User: The target is the molecular chaperone Hsp90 from an unclassified Chloroflexota bacterium, and the binder is an 87-residue minibinder.
Target sequence: MIRQMLYSGPSRAVLHEAYAKMGRIDEHAPIRTRSEIDIDAPIERVWEQLIDLPAWPTIDPSFRRVRLGASLAVDAHFSFVLNNFPIRARIAVFEPGRELTWTGVSLWFKAVDQHRLEPGIGGGTHYTVAESLAGILAPLFINSAQLKAQHDRWQAAFKRIVENSG
Starting binder sequence: MSSAEKKSRIIRKVSENFPDEKAIKEFEKFLEYIESSPASDILLKIFLIILREVDYEEYADDDDDEDVKFFFSKLPKFFKVLVKLLN

The predicted pose of the binder on its target:
């Protein structure tokens, strides 16, 4: 318990370059999640909705004040607020139709957020979200079950929007 | 490093990077609160570690970010939870 409370993980730079860009989350982080959902829509449509970050608050109001500084690309910066946590993000992987991954910080907390798309059944899409979250005292703010519930709610709302757009 | 020195470092670091009068006053009250705790030394050390872990560069140009100010002002509340867990 105390060891998990004091785990801070790799530096921001190492997390970004050696983990996120390399397809990895911090597997030693006390908070780790994986959520997935099948969406009855082509990957191209799912991708277009996923990368429309300014629309995320209309899909899930837990997101607020999404600000993009430049075009989405590896190492581009953006920011948002999630459940009152002010997040500053930097894109680590940007592969159209396949992966959007970033490292995010909220003061001293650090995360890898992986969003991956694969072909699904019947021309649909399989969407996976994985996250690691670390920082001194992070388990006092959120645990893995709470974070997974948040990701599950996001994916359900996202699925509804994508499937009903037309 | 003495408790007084740790306390001074915390206040200086907060004032330099998050200059909000209300938040600074809440930190001062909190530091007085933990001085009476038998765990005060370890609590001050943990807080200094957290302040060193903050990514100040990501927030350097956020001179009026209300969400950052709000989050920072709530840190003493979370440390009070830690005090209860250690007691």
């Amino acid at each position: 318990m105390i060891r998990q409370m004091l785990y801070s993980g790799p530096s921001r730079a190492v997390l970004h370059e050696a983990y996120a860009k390399m397809g990895r989350i911090d597997e030693h982080a006390p908070i780790r999640t994986r959520s997935e959902i099948d969406i009855d829509a082509p990957i191209e449509r799912v991708w277009e909705q996923l990368i429309d970050l300014p629309a995320w608050p209309t899909i899930d109001p837990s997101f607020r004040r999404v600000r993009l500084g430049a075009s989405l690309a590896v190492d581009a910066h953006f920011s948002f607020v999630l459940n009152n946590f002010p997040i500053r993000a930097r894109i680590a992987v940007f592969e159209p139709g396949r992966e959007l991954t970033w490292t995010g910080v909220s003061l001293w907390f650090k995360a890898v957020d992986q969003h991956r798309l694969e072909p699904g059944i019947g021309g649909g899409t399989h969407y996976t979200v994985a996250e690691s979250l670390a920082g001194i005292l992070a388990p006092l703010f959120i645990n893995s079950a709470q974070l997974k519930a948040q990701h599950d709610r996001w994916q359900a709302a996202f699925k509804r929007i994508v499937e009903n757009s037309g | 490093m003495s408790s007084a020195e740790k306390k001074s470092r915390i206040i200086r670091k907060v004032s330099e990077n998050f200059p909000d009068e209300k938040a600074i006053k809440e930190f001062e009250k909190f530091l007085e609160y933990i001085e009476s705790s038998p765990a005060s030394d370890i609590l001050l050390k943990i807080f200094l570690i957290i302040l060193r872990e903050v990514d100040y560069e990501e927030y350097a140009d956020d001179d009026d970010d209300e969400d950052v100010k709000f989050f920072f002002s709530k840190l003493p509340k979370f440390f009070k939870v830690l005090v209860k867990l250690l007691n």
Structures and outcomes alike are computed here, not measured: they are a structural model's predictions, likely but unverified. The starting design is the first incumbent. What does D67L, on the binder's helix 5, do to its affinity for the target?

Reply: Raises it, by a large predicted margin, so D67L is carried forward. In the starting design, D67 forms salt bridges with the target's R64 and R65 and touches V81. L67 gives up both bridges but keeps V81 and adds contacts with N84 and P86. Nearby, the binder's D63 now pairs with R65 and D61 with R67, while D55 loses its bridge to R12. A likely reason is that a greasy side chain suits V81 and P86 better than a charged one, while other acids still serve the arginines.

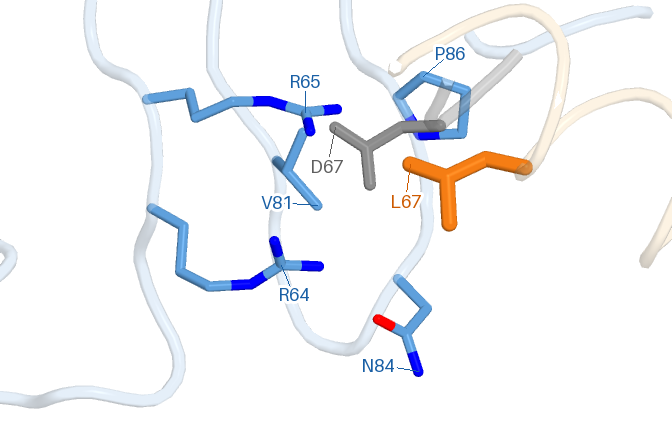
D67L on the binder, with the old side chain in gray, the new one in orange and target residues R64, R65, V81, N84 and P86 in blue. These views use one predicted model apiece and draw its polar contacts as dashes; the text counts only contacts that most of the models share.

User: Next is E58D, on helix 4. If that were the only difference from the incumbent, would binding remain the same?

Reply: No, it would decrease, and the predicted drop is large. The incumbent keeps E58. The contacts don't explain this one: E58 has a salt bridge with the target's R12, a hydrogen bond from its own backbone to R88 and side-chain packing on R88, and D58 shows all three as well. The charge is also unchanged. What differs is length, since aspartate is one carbon shorter, so perhaps it holds the same partners less well.

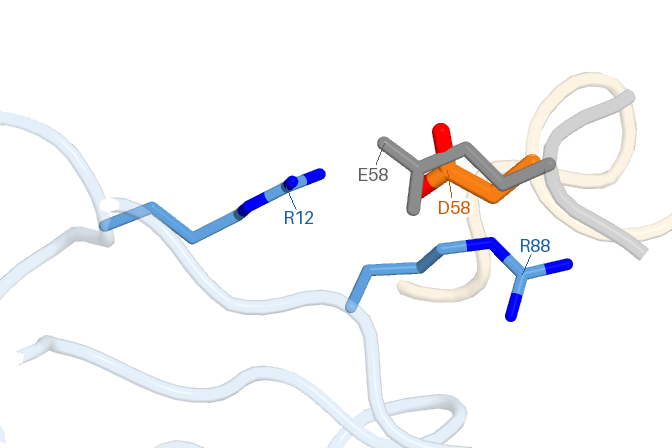
E58D on the binder, beside target residues R12 and R88.

User: Now three substitutions together: V54L in a loop, plus F72M and L75V on helix 5. Would they help or hurt the interaction with the target?

Reply: Hurt, badly, according to the prediction, and none of the three is kept. In the incumbent, V54 rests on the target's L107 and W108, and F72 and L75 both pack against W108. With all three changed, the model no longer settles on a reliable placement for the binder, so there are no new contacts to interpret. All three positions meet the same tryptophan, so reshaping them together may spoil the fit around it. Which substitution matters most can't be told from this design.

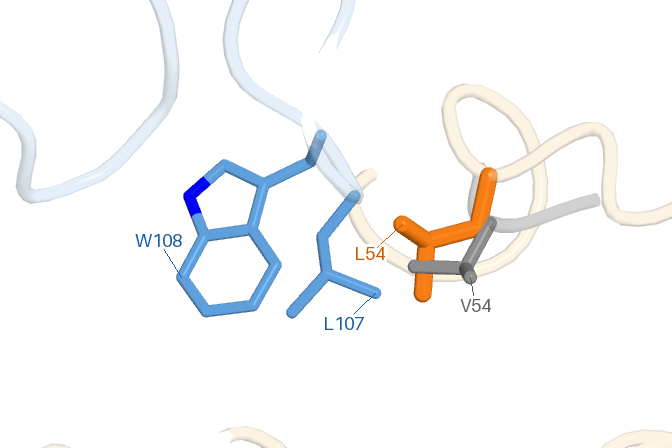
V54L on the binder, near target residues L107 and W108.

User: Summarise the binding consequence of the Y59H variant, on helix 4.

Reply: Much reduced binding, as predicted, so Y59 stays in the incumbent. Y59 packs on the target's P86, R88 and L107, and its side chain hydrogen-bonds to the backbone of L107. With histidine there, the model finds no dependable pose. Histidine is smaller and more polar than tyrosine, so it probably can't replace both the broad aromatic contact and the hydrogen bond.

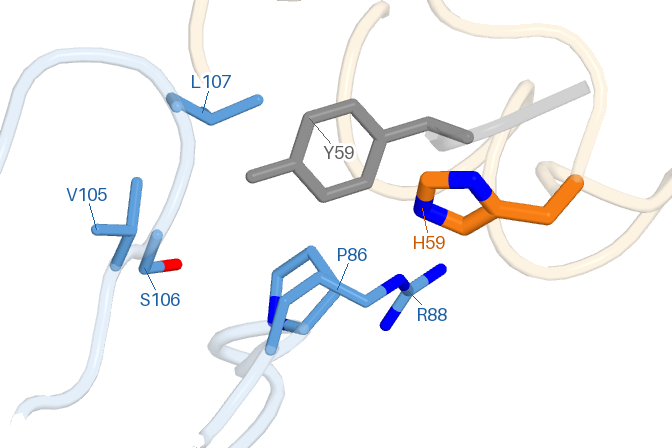
Y59H laid onto the earlier design's pose, with target residues P86, R88, V105, S106 and L107.

User: What does the combination of S2T, I49A and D61E do to the binder's affinity? Those sit in a loop, on helix 3 and in another loop.

Reply: Lowers it, the model predicts, and the incumbent is unchanged. Residue 2 has no steady target contact either way. I49 packs on the target's I136, which A49 hardly reaches. D61 has a salt bridge with R67, and E61 has no steady partner. Elsewhere, the binder's D62 gains a bridge to R88, but E58 loses its backbone hydrogen bond to R88 and F72 its contact with W108. The lost contacts fit the weaker result, though the blame can't be divided among the three substitutions.

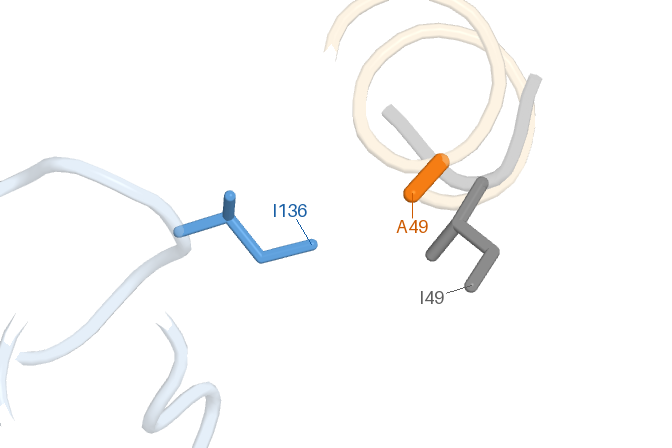
I49A on the binder, beside target residue I136.

User: Back to the loop at position 54, this time with V54W alone. Would binding remain the same as the incumbent's?

Reply: No, it is expected to decrease, and by a lot, so V54 remains. The valine touches the target's L107 and W108; with tryptophan, no trustworthy pose emerges. Tryptophan is far bulkier than valine, so the likely problem is room. The earlier trio that included V54L, also a larger residue, fared badly too, though its two other substitutions may have been responsible.

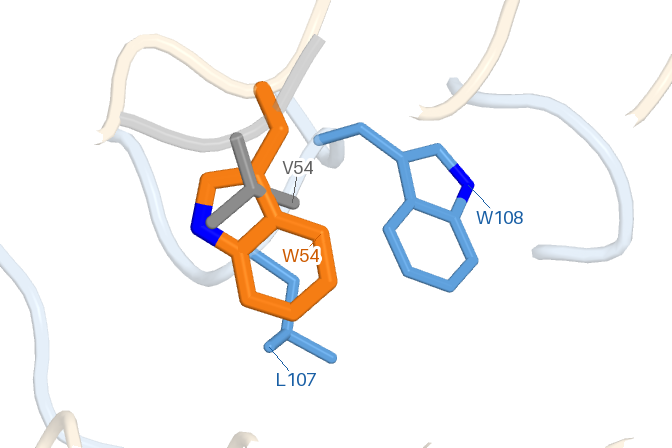
V54W on the binder, near target residues L107 and W108.

User: Would D63Y, on helix 5, help or hurt the interaction with the target?

Reply: Hurt, by the model's estimate, and D63 is retained. D63 forms a salt bridge with the target's R65 and packs against it. Y63 has no steady target contact, and the whole binder shifts. In the new pose, D55 regains R12 and E58 touches V105, but D61 loses its bridge to R67, Y59 leaves P86 and L67 leaves V81. Tyrosine carries no negative charge to offer R65, which may be why the original arrangement gives way.

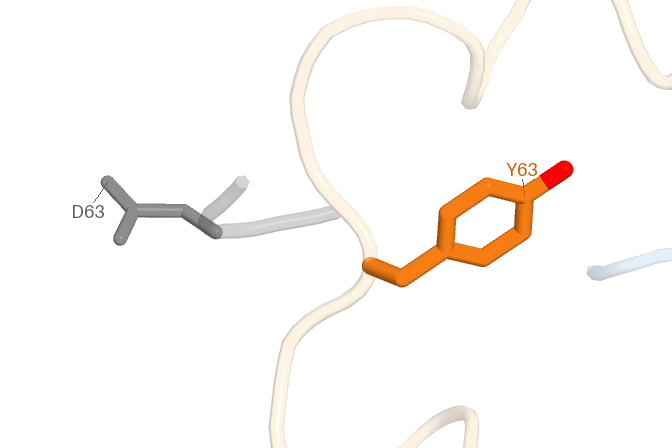
D63Y on the binder, with the old binder laid onto the new pose and no target residue close enough to be drawn.

User: One residue along, summarise the binding consequence of the D64Q variant.

Reply: Strongly reduced binding is predicted, and the incumbent keeps D64. That aspartate has salt bridges with two target arginines, R65 and R88, while Q64 has no steady target contact. Some neighbours compensate: D62 pairs with R67, and E53 and F71 reach W108. Others lose out, with D61 giving up R67, D63 its packing on R65, and L67 its contact with N84. Glutamine is similar in character but neutral, so the missing charge is the natural suspect.

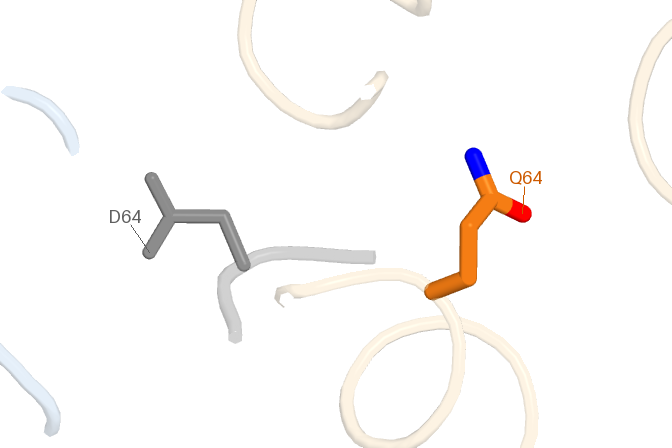
D64Q on the binder, with the old binder laid onto the new pose and no target residue close enough to be drawn.

User: What does L86Y, near the end of helix 5, do to the affinity?

Reply: Lowers it, in the model's prediction, so L86 stays. L86 packs on the target's I2, and Y86 makes no steady contact with the target. No other change in contacts stands out. Tyrosine is larger and more polar than leucine, which plausibly makes it a poorer partner for an isoleucine.

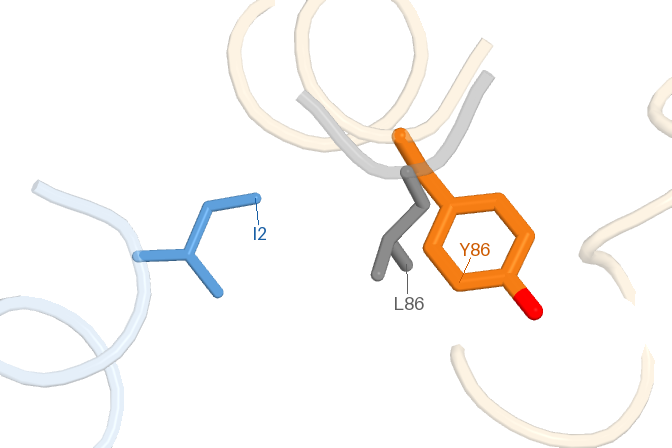
L86Y on the binder, beside target residue I2.

User: Consider E53K on helix 3 with F79W and V81T on helix 5. If those were the only differences, would binding hold?

Reply: No, a large decrease is predicted, and all three are dropped. In the incumbent, E53 only grazes the target's S8, L107 and W108, whereas F79 packs on L137 and V81 on L140. The combined variant has no pose the model trusts. One possible factor is V81T, which puts a polar hydroxyl where a greasy side chain had met a leucine, but the charge reversal at 53 and the bulkier ring at 79 are equally untested alone.

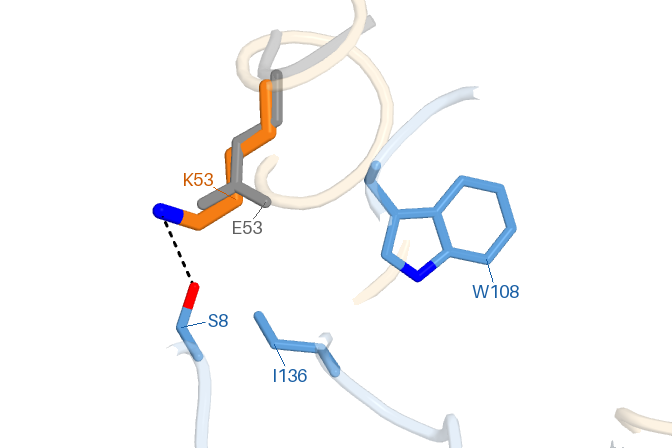
E53K on the binder, near target residues S8, W108 and I136.

User: Would D64E and F71Y, both on helix 5, help or hurt together?

Reply: Hurt, the prediction says, so D64 and F71 both remain. E64 keeps the salt bridge with the target's R88 and gains packing on P86, but loses R65, which the binder's D61 picks up. Y71 keeps N84, F85, L107 and F141, drops P86, and adds a side-chain hydrogen bond to the backbone of N84. On paper that is nearly an even trade, so the contacts don't clearly account for the loss, and neither substitution can be singled out.

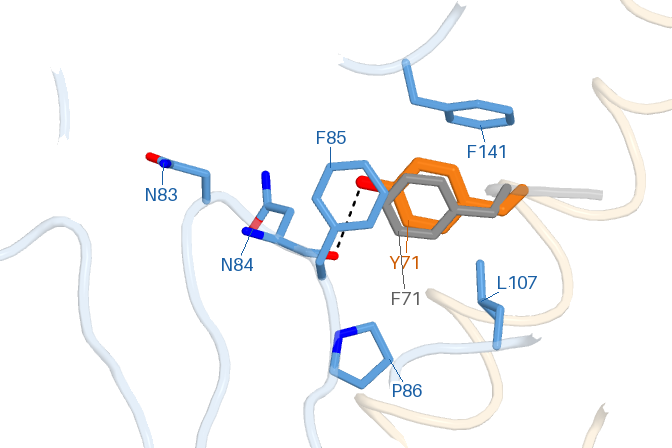
F71Y on the binder, with target residues N83, N84, F85, P86, L107 and F141.

User: Summarise the binding consequence of L82R combined with L85V, again on helix 5.

Reply: Greatly reduced binding, as modelled, and both leucines are kept. L82 packs on the target's L137, and L85 on M1 and I2. With the pair changed, the model can't place the binder with confidence. Arginine brings a positive charge to a greasy patch, a likely source of trouble, though L85V also trims a contact residue and the two were not separated.

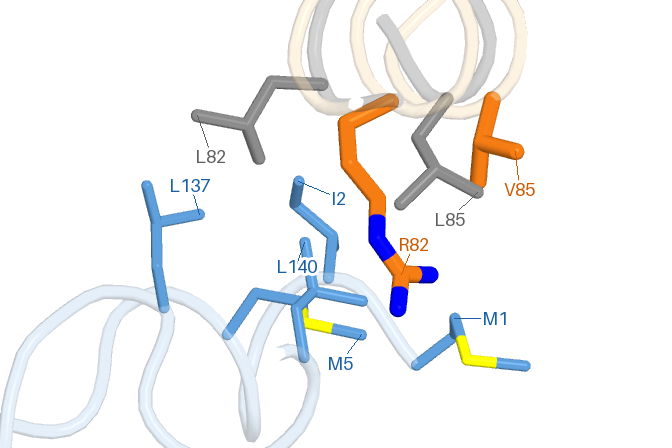
L82R and L85V laid onto the earlier design's pose, with target residues M1, I2, M5, L137 and L140.

User: What does the pair D63E and F71I do to the binder's affinity for the target?

Reply: Raises it, a plain predicted gain, and the pair joins the incumbent. E63 keeps its packing and salt bridge with the target's R65 and adds a bridge to R67. I71 lets go of N84 and P86, holds F85, L107 and F141, and gains W108. Around them, Y59 reaches S106, F72 reaches L107 and L82 reaches M5. The extra bridge suits a longer acid facing two arginines, but the gain belongs to the pair, not to either substitution alone.

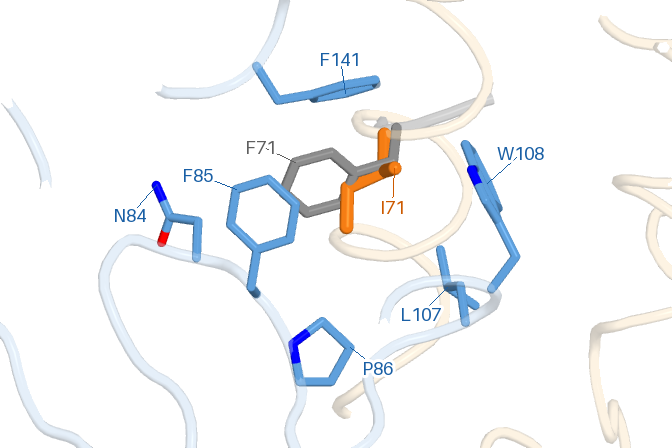
F71I on the binder, with target residues N84, F85, P86, L107, W108 and F141.

User: Starting from that updated incumbent, take R52N on helix 3, Y56F on helix 4 and F78K on helix 5. Would binding remain the same?

Reply: No, it would increase, with a large predicted improvement, and all three are carried forward. Positions 52 and 56 have no steady target contact before or after. F78 packs on the target's L140 and F141; K78 keeps both and adds a side-chain hydrogen bond to the backbone of L140. L85 also gains M5, while Y59 loses S106, I71 loses F141 and L82 loses M5. Lysine's long chain can pack while its charged end bonds, which may contribute, but the three substitutions were not tested apart.

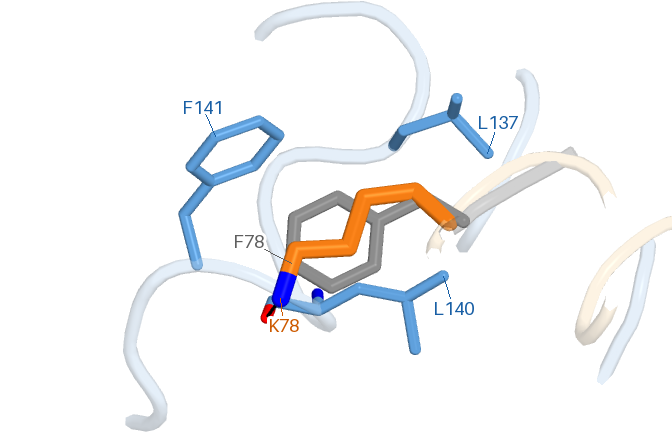
F78K on the binder, with target residues L137, L140 and F141.

User: Would I49A, now paired with E57D on helix 4, help or hurt?

Reply: Neither, really: predicted affinity is about the same, and the incumbent stands. I49 packs on the target's I136 and A49 scarcely meets it, while residue 57 has no steady target contact in either form. E53 gains packing on W108 and a salt bridge with K110, which may offset the contact lost at 49.

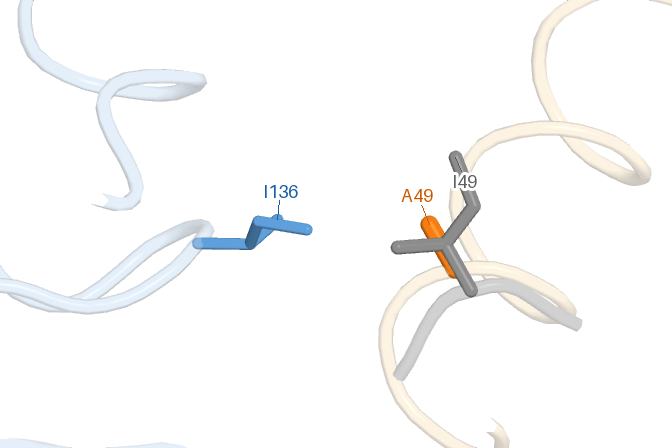
I49A on the binder, beside target residue I136.

User: Which design is the overall best, then?

Reply: The incumbent from the R52N, Y56F and F78K step, which also carries D67L, D63E and F71I. It is predicted to bind far better than the starting design.
Final binder sequence: MSSAEKKSRIIRKVSENFPDEKAIKEFEKFLEYIESSPASDILLKIFLIILNEVDFEEYADDEDDELVKFIFSKLPKKFKVLVKLLN

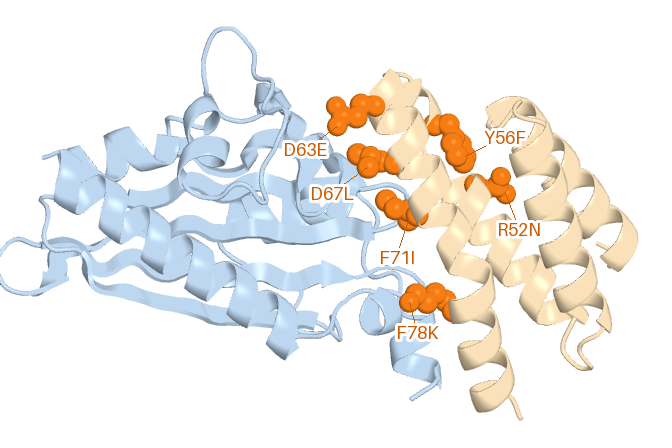
The whole final complex, with the target in pale blue, the binder in pale orange and the side chains that differ from the start as orange spheres.

User: So what does this target want from a binder?

Reply: The predictions favor three things.

First, acids facing the target's arginines. E58 serves R12, while D61, E63 and D64 serve R65, R67 and R88. Losing the charge at 63 or 64 is predicted to hurt, and even E58D does. Glutamate at 63 looks good, though it arrived with F71I; glutamate at 64 came with F71Y in a weaker design. Acid isn't wanted everywhere: at 67, beside V81 and P86, leucine is strongly favored.

Second, a fitted greasy surface around L107 and W108. I50, V54, I71, F72 and L75 supply it, and Y59 adds an aromatic ring and a hydrogen bond. Avoid tryptophan at 54 and histidine at 59. Isoleucine at 71 is promising, but only as part of a pair.

Third, greasy side chains along the end of helix 5: F79, V81, L82, L85 and L86, facing I2, M5, L137 and L140. Tyrosine at 86 is disfavored, and arginine at 82 is suspect. Lysine at 78 is the polar exception, packing while it hydrogen-bonds, though its own share of the gain is unknown.

Position 49 seems more forgiving: alanine there is neutral alongside E57D, although it also appeared in a weaker trio.